# Mutations in a minibinder against a Psychrobacter lysozyme inhibitor domain

The target is a C-type lysozyme inhibitor domain-containing protein from Psychrobacter.

Target sequence: MKKLLVLTPAVLALAACANNPFVGSDQTGATNQVVNSYTCEGNGKVTAAYAADGSAADLNITMPKFGISNQKVIMTQAVSGSGTRYVNNDNPKMNLQWQTKADYGVISAKLANGKEYSVNCTM

Starting binder: SPELQKVRDRLEIILDVLYNRAERKGDEESMRRVERAAELVEKILPRSLEKAKEVDRKVKRIARTSRDSVEAIKKVLKVVEEAAQ

Structure prediction before any mutation:
Amino acid sequence: MKKLLVLTPAVLALAACANNPFVGSDQTGATNQVVNSYTCEGNGKVTAAYAADGSAADLNITMPKFGISNQKVIMTQAVSGSGTRYVNNDNPKMNLQWQTKADYGVISAKLANGKEYSVNCTM
Amino acid sequence: SPELQKVRDRLEIILDVLYNRAERKGDEESMRRVERAAELVEKILPRSLEKAKEVDRKVKRIARTSRDSVEAIKKVLKVVEEAAQ
């Protein structure tokens, strides 16, 4: 009996699930988007697609300091003291925060060991 | 001035990032230090664009290079205190 070919689709599905640790089951991405591109220190890049109502931002993050490249992250608005703050805490190995005002933003990561890092970005 | 407003926006964002870090750790002493730094920044901004720019450069460098929130906040407060003299 040669049924081994039936398992190939399941393996691909498992690999796809493992490729984005920042995806929660109930996340809603940005709709009716405004797109901004930021240059970050340390050869980093952030492309942010903001929902028109401010509720979400879909980021594409390249940040050598965090060990990520072209990482897609759906961010949800959170309370801030200044500017607009977006968070994604779905990955237990790395919590991300994007806080922005005008042409400036700060991308921050909190690692599992509790250490936090921030990188300055500008449009 | 547009230039001064950009400096204000950056400093406010950086200070809020540091405040939120301290708050998540329950570090009330660091939270008070950030509040003090923010108060002093508001005194610096209307007095001197050149001092504001100096503070901006130094604070961005601290935020970029520091791995420890407590030490970053102490350094930021020292920078702002010196500029406010």

Every structure and binding outcome described here comes from computational prediction, not from measurement.

## D9A

For D9A, predicted binding to the target is lower than for the starting design. D9, on the binder's first helix, lies against target K101 and forms a salt bridge with it. Alanine has no charge to offer, but this variant cannot be placed reliably on the target, so its contacts are unknown.

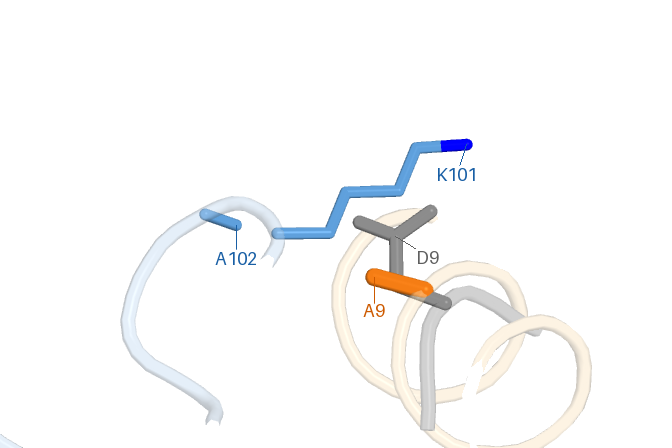
D9A near target K101 and A102, with the old side chain gray, the new one orange and target residues blue. The close-ups each come from a single predicted structure, whose polar contacts are dashed; the discussion ignores those that don't recur across predictions.

## R67E

Once R67E is introduced, the modelled interaction strengthens greatly. Arginine at this binder loop position rests against target Y117. Glutamate keeps that contact and adds a salt bridge to target K115, while binder K6 gains one to target D103. An acid probably suits the nearby lysine better than another positive charge does. R67E is carried forward.

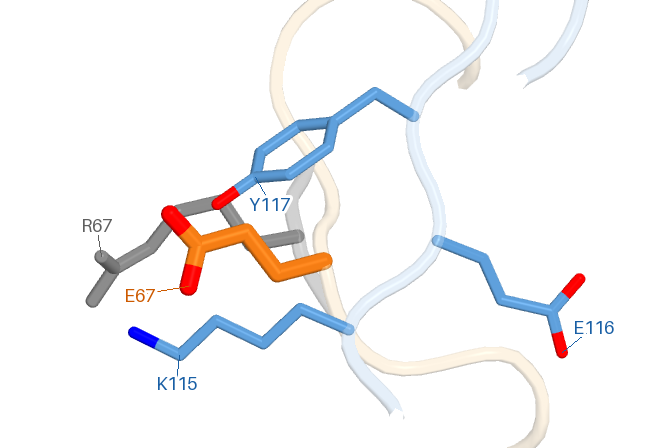
R67E beside target K115, E116 and Y117.

## D9S+N20D

Predicted affinity after D9S+N20D stands far below that of the best design so far. Serine removes the charge that pairs with target K101, and aspartate replaces a first-helix asparagine that only grazes target R85 and Q99. No dependable binding arrangement emerges, and the two mutations' effects cannot be separated.

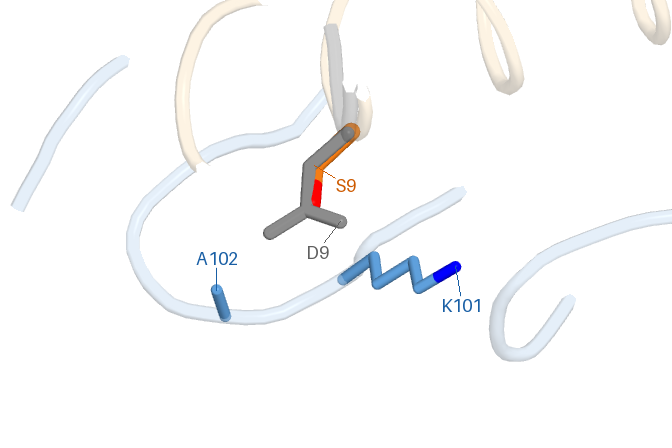
D9S near target K101 and A102.

## D16A

With D16A in place, the binder is predicted to underperform the best design so far by a wide margin. D16, on the first helix, hydrogen bonds to the backbone of target G81 and to Q99, linking a loop and a strand. Alanine only skims target S82 and Q99, and binder I13 loses touch with S82. A new hydrogen bond from binder N20 to Q99 apparently cannot replace this polar anchor.

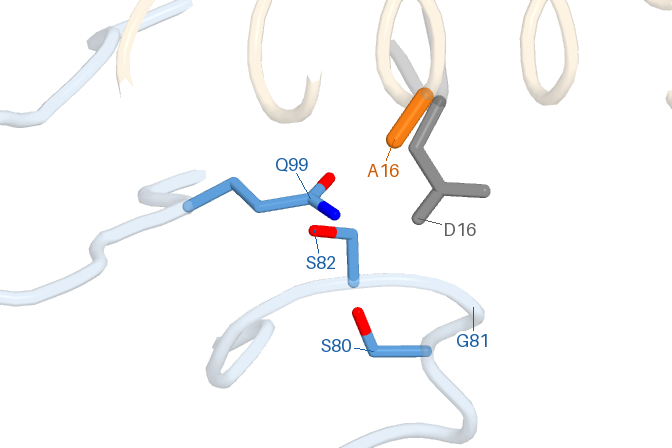
D16A with target S80, G81, S82 and Q99.

## K6Q+I13L

Following K6Q+I13L, computed affinity decreases sharply against the best design so far. On the first helix, glutamine gives up the salt bridge to target D103. Leucine stays against target Q99, K101 and Y104 but trades S82 and V106 for T100 and G105. Binder E12 also loses its hydrogen bond to target S82. This pair alone cannot tell us which mutation does the harm.

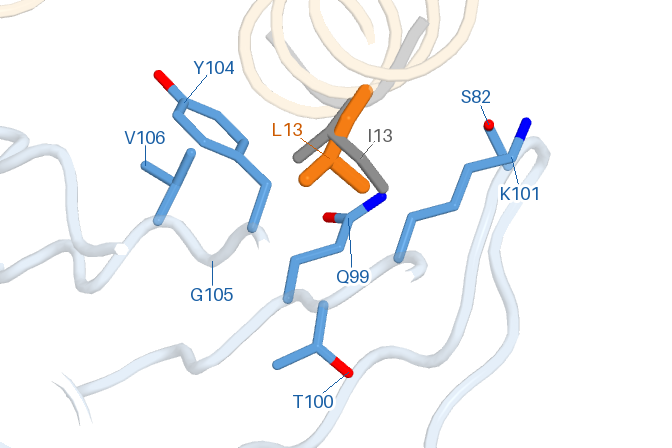
I13L among target S82, Q99, T100, K101, Y104, G105 and V106.

## D9W

The D9W variant is expected to bind less avidly than the best design so far. Tryptophan lies against target K101 and A102 but cannot form the salt bridge. Extra surface seems a poor substitute for aspartate here.

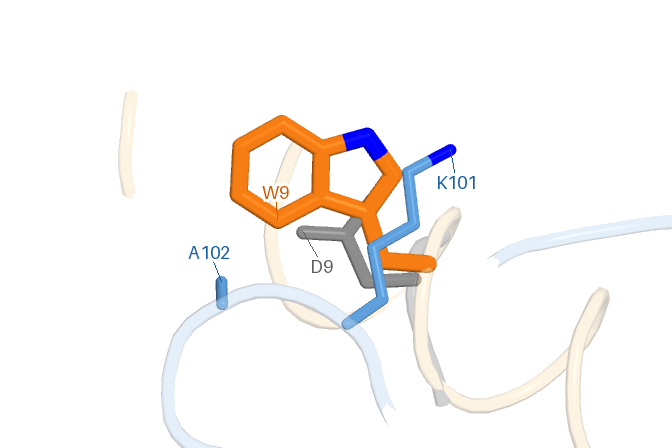
D9W beside target K101 and A102.

## A63P+E67Y

For A63P+E67Y, predicted binding is roughly steady. Proline replaces a third-helix alanine that just reaches target S118, tyrosine gives up the glutamate's contacts with target K115 and Y117, and neither new residue holds a consistent contact. Binder R64 exchanges its bonds to target E41 and K65 for a hydrogen bond to N120, and binder T65 settles against Y117. That rearrangement may offset the losses, but the pair is not kept.

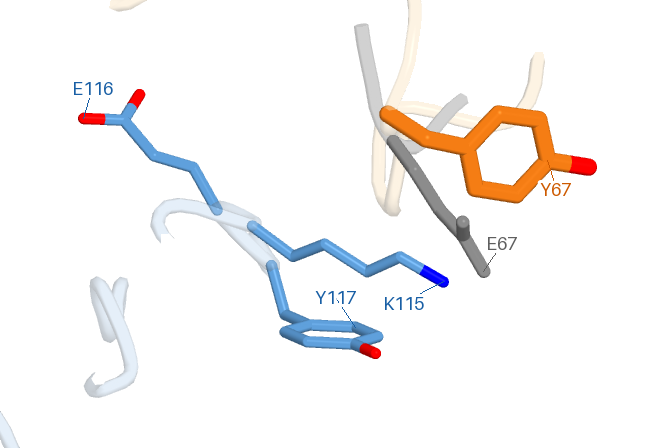
E67Y near target K115, E116 and Y117.

## E67F

Once E67F is introduced, the predicted interaction weakens. Phenylalanine preserves the contact with target Y117 but loses the salt bridge to K115. Since arginine also touches Y117, glutamate's advantage over both probably comes from its charge.

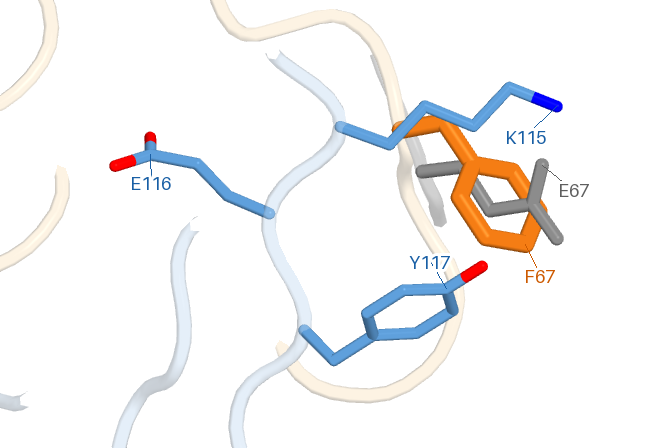
E67F alongside target K115, E116 and Y117.

## R21L

Modelled affinity after R21L stands far above that of the best design so far. R21, on the first helix, makes a salt bridge to target E116 and a hydrogen bond to S118, whereas leucine scarcely reaches S118, so its own contacts do not explain the gain.

The benefit may lie with its neighbours. Binder K25 takes over the bridge to E116, binder R24 no longer sits near the like charge of target R85, and binder I14 shifts from target Y104 to V106. Binder K60 gains a backbone hydrogen bond to target N120, although the K6 bridge to target D103 is lost. R21L is carried forward with R67E.

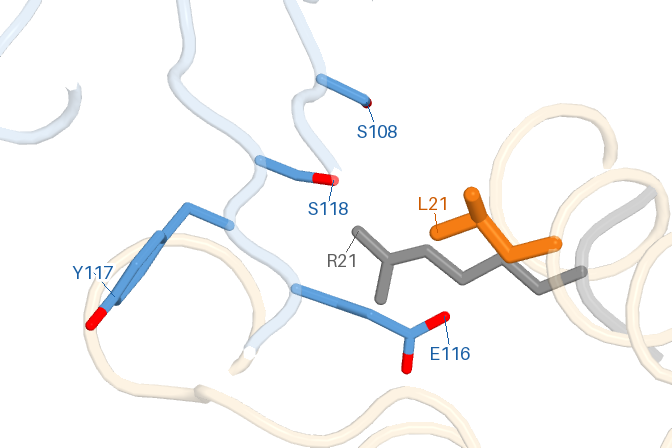
R21L with target S108, E116, Y117 and S118.

## N20E

With N20E in place, the binder is expected to underperform the best design so far. Asparagine and glutamate both lean against target R85, and the added charge produces no salt bridge. The contacts leave the decline unexplained.

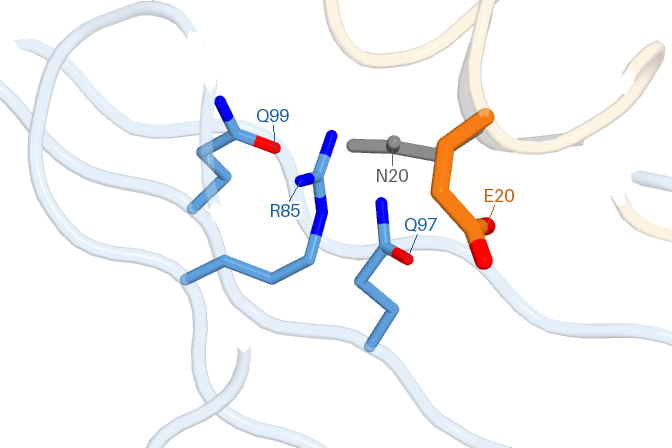
N20E near target R85, Q97 and Q99.

## I13H

Following I13H, predicted affinity falls steeply relative to the best design so far. Isoleucine sits among target S82, Q99, K101 and Y104. Histidine keeps those neighbours, adds T100, and hydrogen bonds to S82 and the Q99 backbone. However, binder E12 loses its bonds to target S82 and K101, and binder I14 leaves target V106. The polar ring seems to make its new bonds at the expense of the surrounding fit.

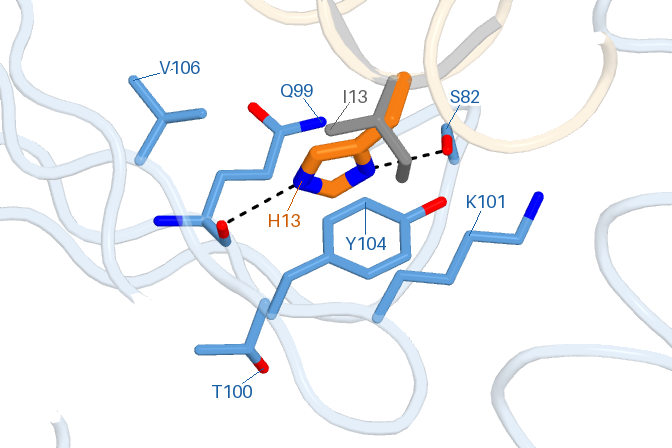
I13H among target S82, Q99, K101 and Y104, with the old binder laid onto the new pose.

## I13L+I14F

The I13L+I14F variant is predicted to bind more avidly than the best design so far. Leucine exchanges target S82 for T100 while holding Q99, K101 and Y104. Next to it on the helix, phenylalanine keeps target V106 and extends to S118. Binder D16 gains contact with target S82, while the hydrogen bonds from binder E12 to S82 and binder K60 to target N120 disappear.

Broader nonpolar coverage of the target's strands plausibly outweighs those losses. I13L fares badly alongside K6Q in an earlier background, and neither mutation here is tested alone, so the credit belongs to the pair. Both are carried forward.

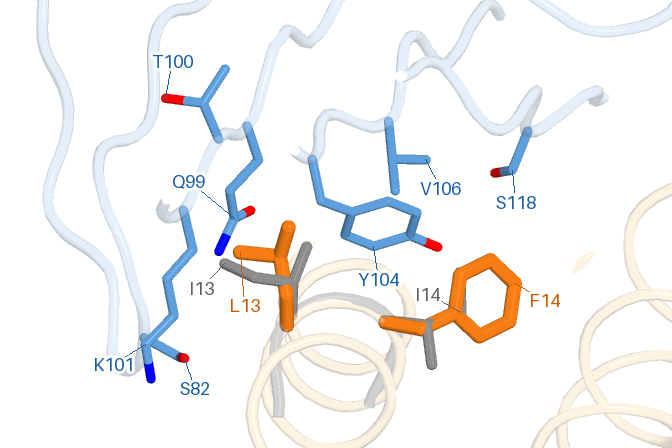
I13L+I14F with target S82, Q99, T100, K101, Y104, V106 and S118.

## S69H

For S69H, computed binding is essentially unchanged. Serine, on the fourth helix, hydrogen bonds to target E116 through both backbone and side chain. Histidine retains the backbone bond and adds bonds to target S118 and the Y117 backbone, but binder K25 now approaches the like charge of target K110. These effects may cancel, and serine stays.

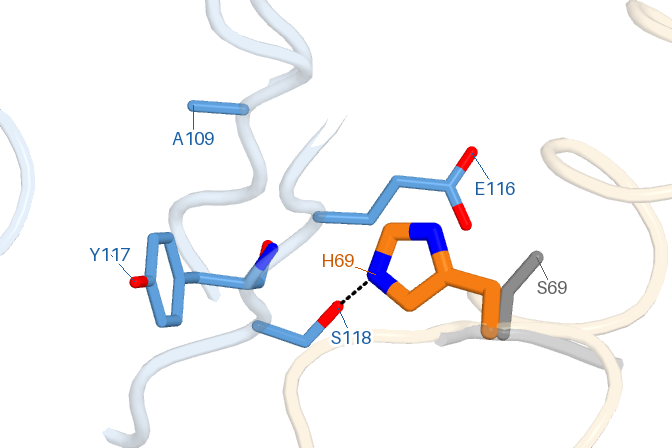
S69H near target A109, E116, Y117 and S118.

## K60R+D68H

Once K60R+D68H is introduced, the modelled interaction weakens greatly. At position 60 on the third helix, either side chain only brushes target N120. In the loop, histidine removes an acid close to target E116 and lies along E116, Y117 and S118, making new hydrogen bonds. That looks attractive locally, yet binder F14 loses target V106, binder D16 loses its bond to the target S82 backbone, and binder K25 loses its bridge to E116. Those losses may dominate, though neither mutation can be singled out.

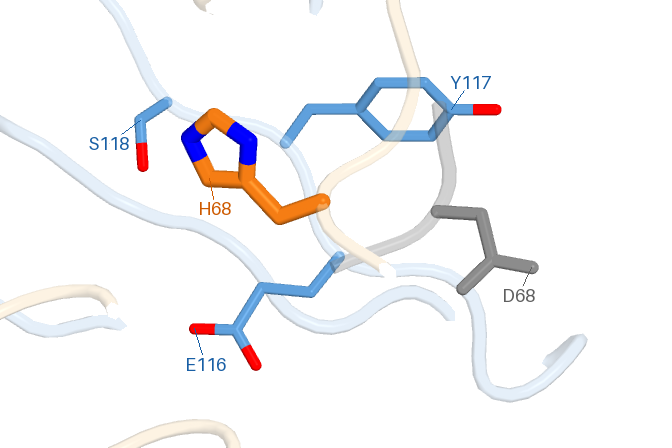
D68H beside target E116, Y117 and S118.

## E12P+V17L

Predicted affinity after E12P+V17L stands far below that of the best design so far. Binder E12 pairs with target K101, and binder V17 nestles against target Q99 and V106. The variant has no trustworthy placement to inspect. Proline may disturb the first helix as well as removing a charge, and leucine may crowd the valine's site.

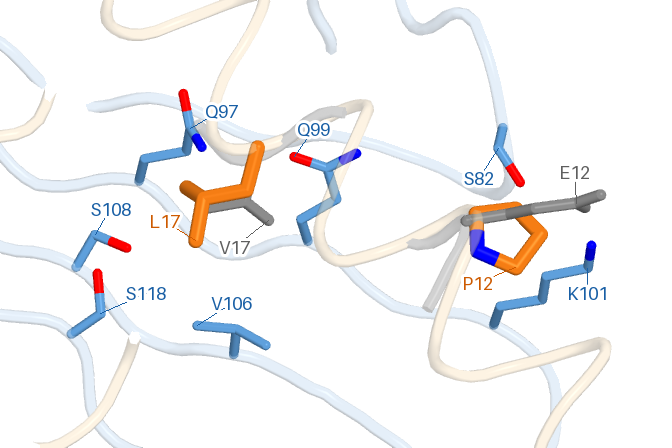
E12P+V17L with target residues including Q99, K101 and V106.

## R10A

With R10A in place, the binder roughly matches the best design so far in predicted binding. Alanine on the first helix still touches target Y104, suggesting that arginine's length and charge are dispensable. Binder D9 loses its bridge to target K101 but gains contact with A102 and Y104, so that bridge appears replaceable in this setting. R10A is not kept.

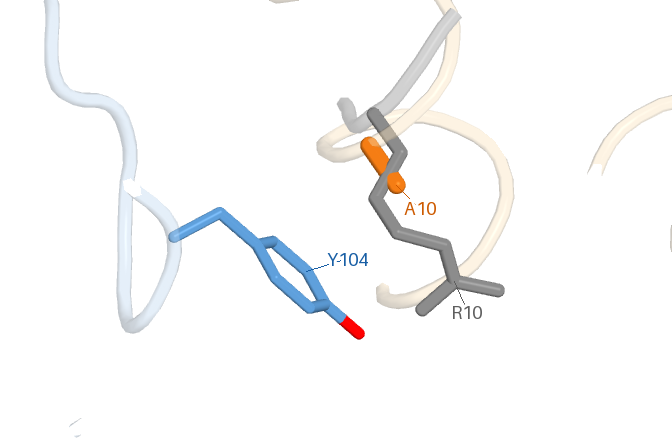
R10A beside target Y104.

## The final design and what the target wants

The best design overall carries I13L+I14F+R21L+R67E. It has a confidently modelled interface and is predicted to bind far better than the start.

Final sequence: SPELQKVRDRLELFLDVLYNLAERKGDEESMRRVERAAELVEKILPRSLEKAKEVDRKVKRIARTSEDSVEAIKKVLKVVEEAAQ

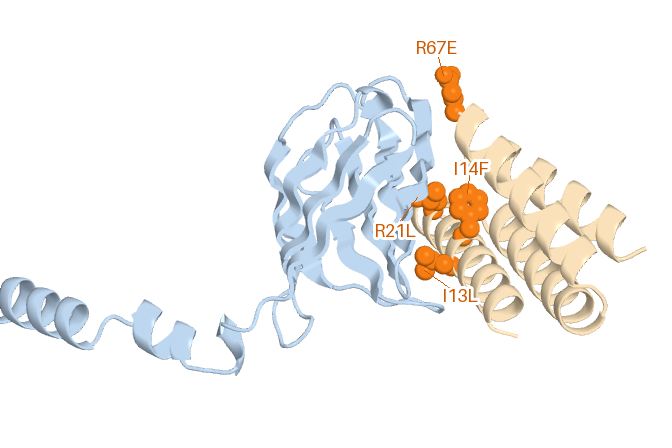
The final complex, with the target pale blue, the binder pale orange and the side chains that differ from the start as orange spheres.

The predictions favor a first helix that lays nonpolar L13, F14 and V17 across the target's strands around Q99, Y104 and V106. Beside them, they favor aspartate at binder position 16 to hydrogen bond with target Q99 and the G81–S82 loop, and acids at 9 and 12 facing target K101, although E12 is never tested alone. Binder position 21 does better with leucine than arginine, leaving K25 to pair with target E116. In the binder's loop, glutamate at 67 complements target K115 while resting against Y117.

The changes to avoid are alanine at binder position 16, alanine or tryptophan at 9, histidine at 13, glutamate at 20 and phenylalanine at 67. Positions 10 and 69 appear more forgiving. Extra hydrogen bonds alone are a poor guide on this surface, especially when they come at the cost of existing contacts along the first helix.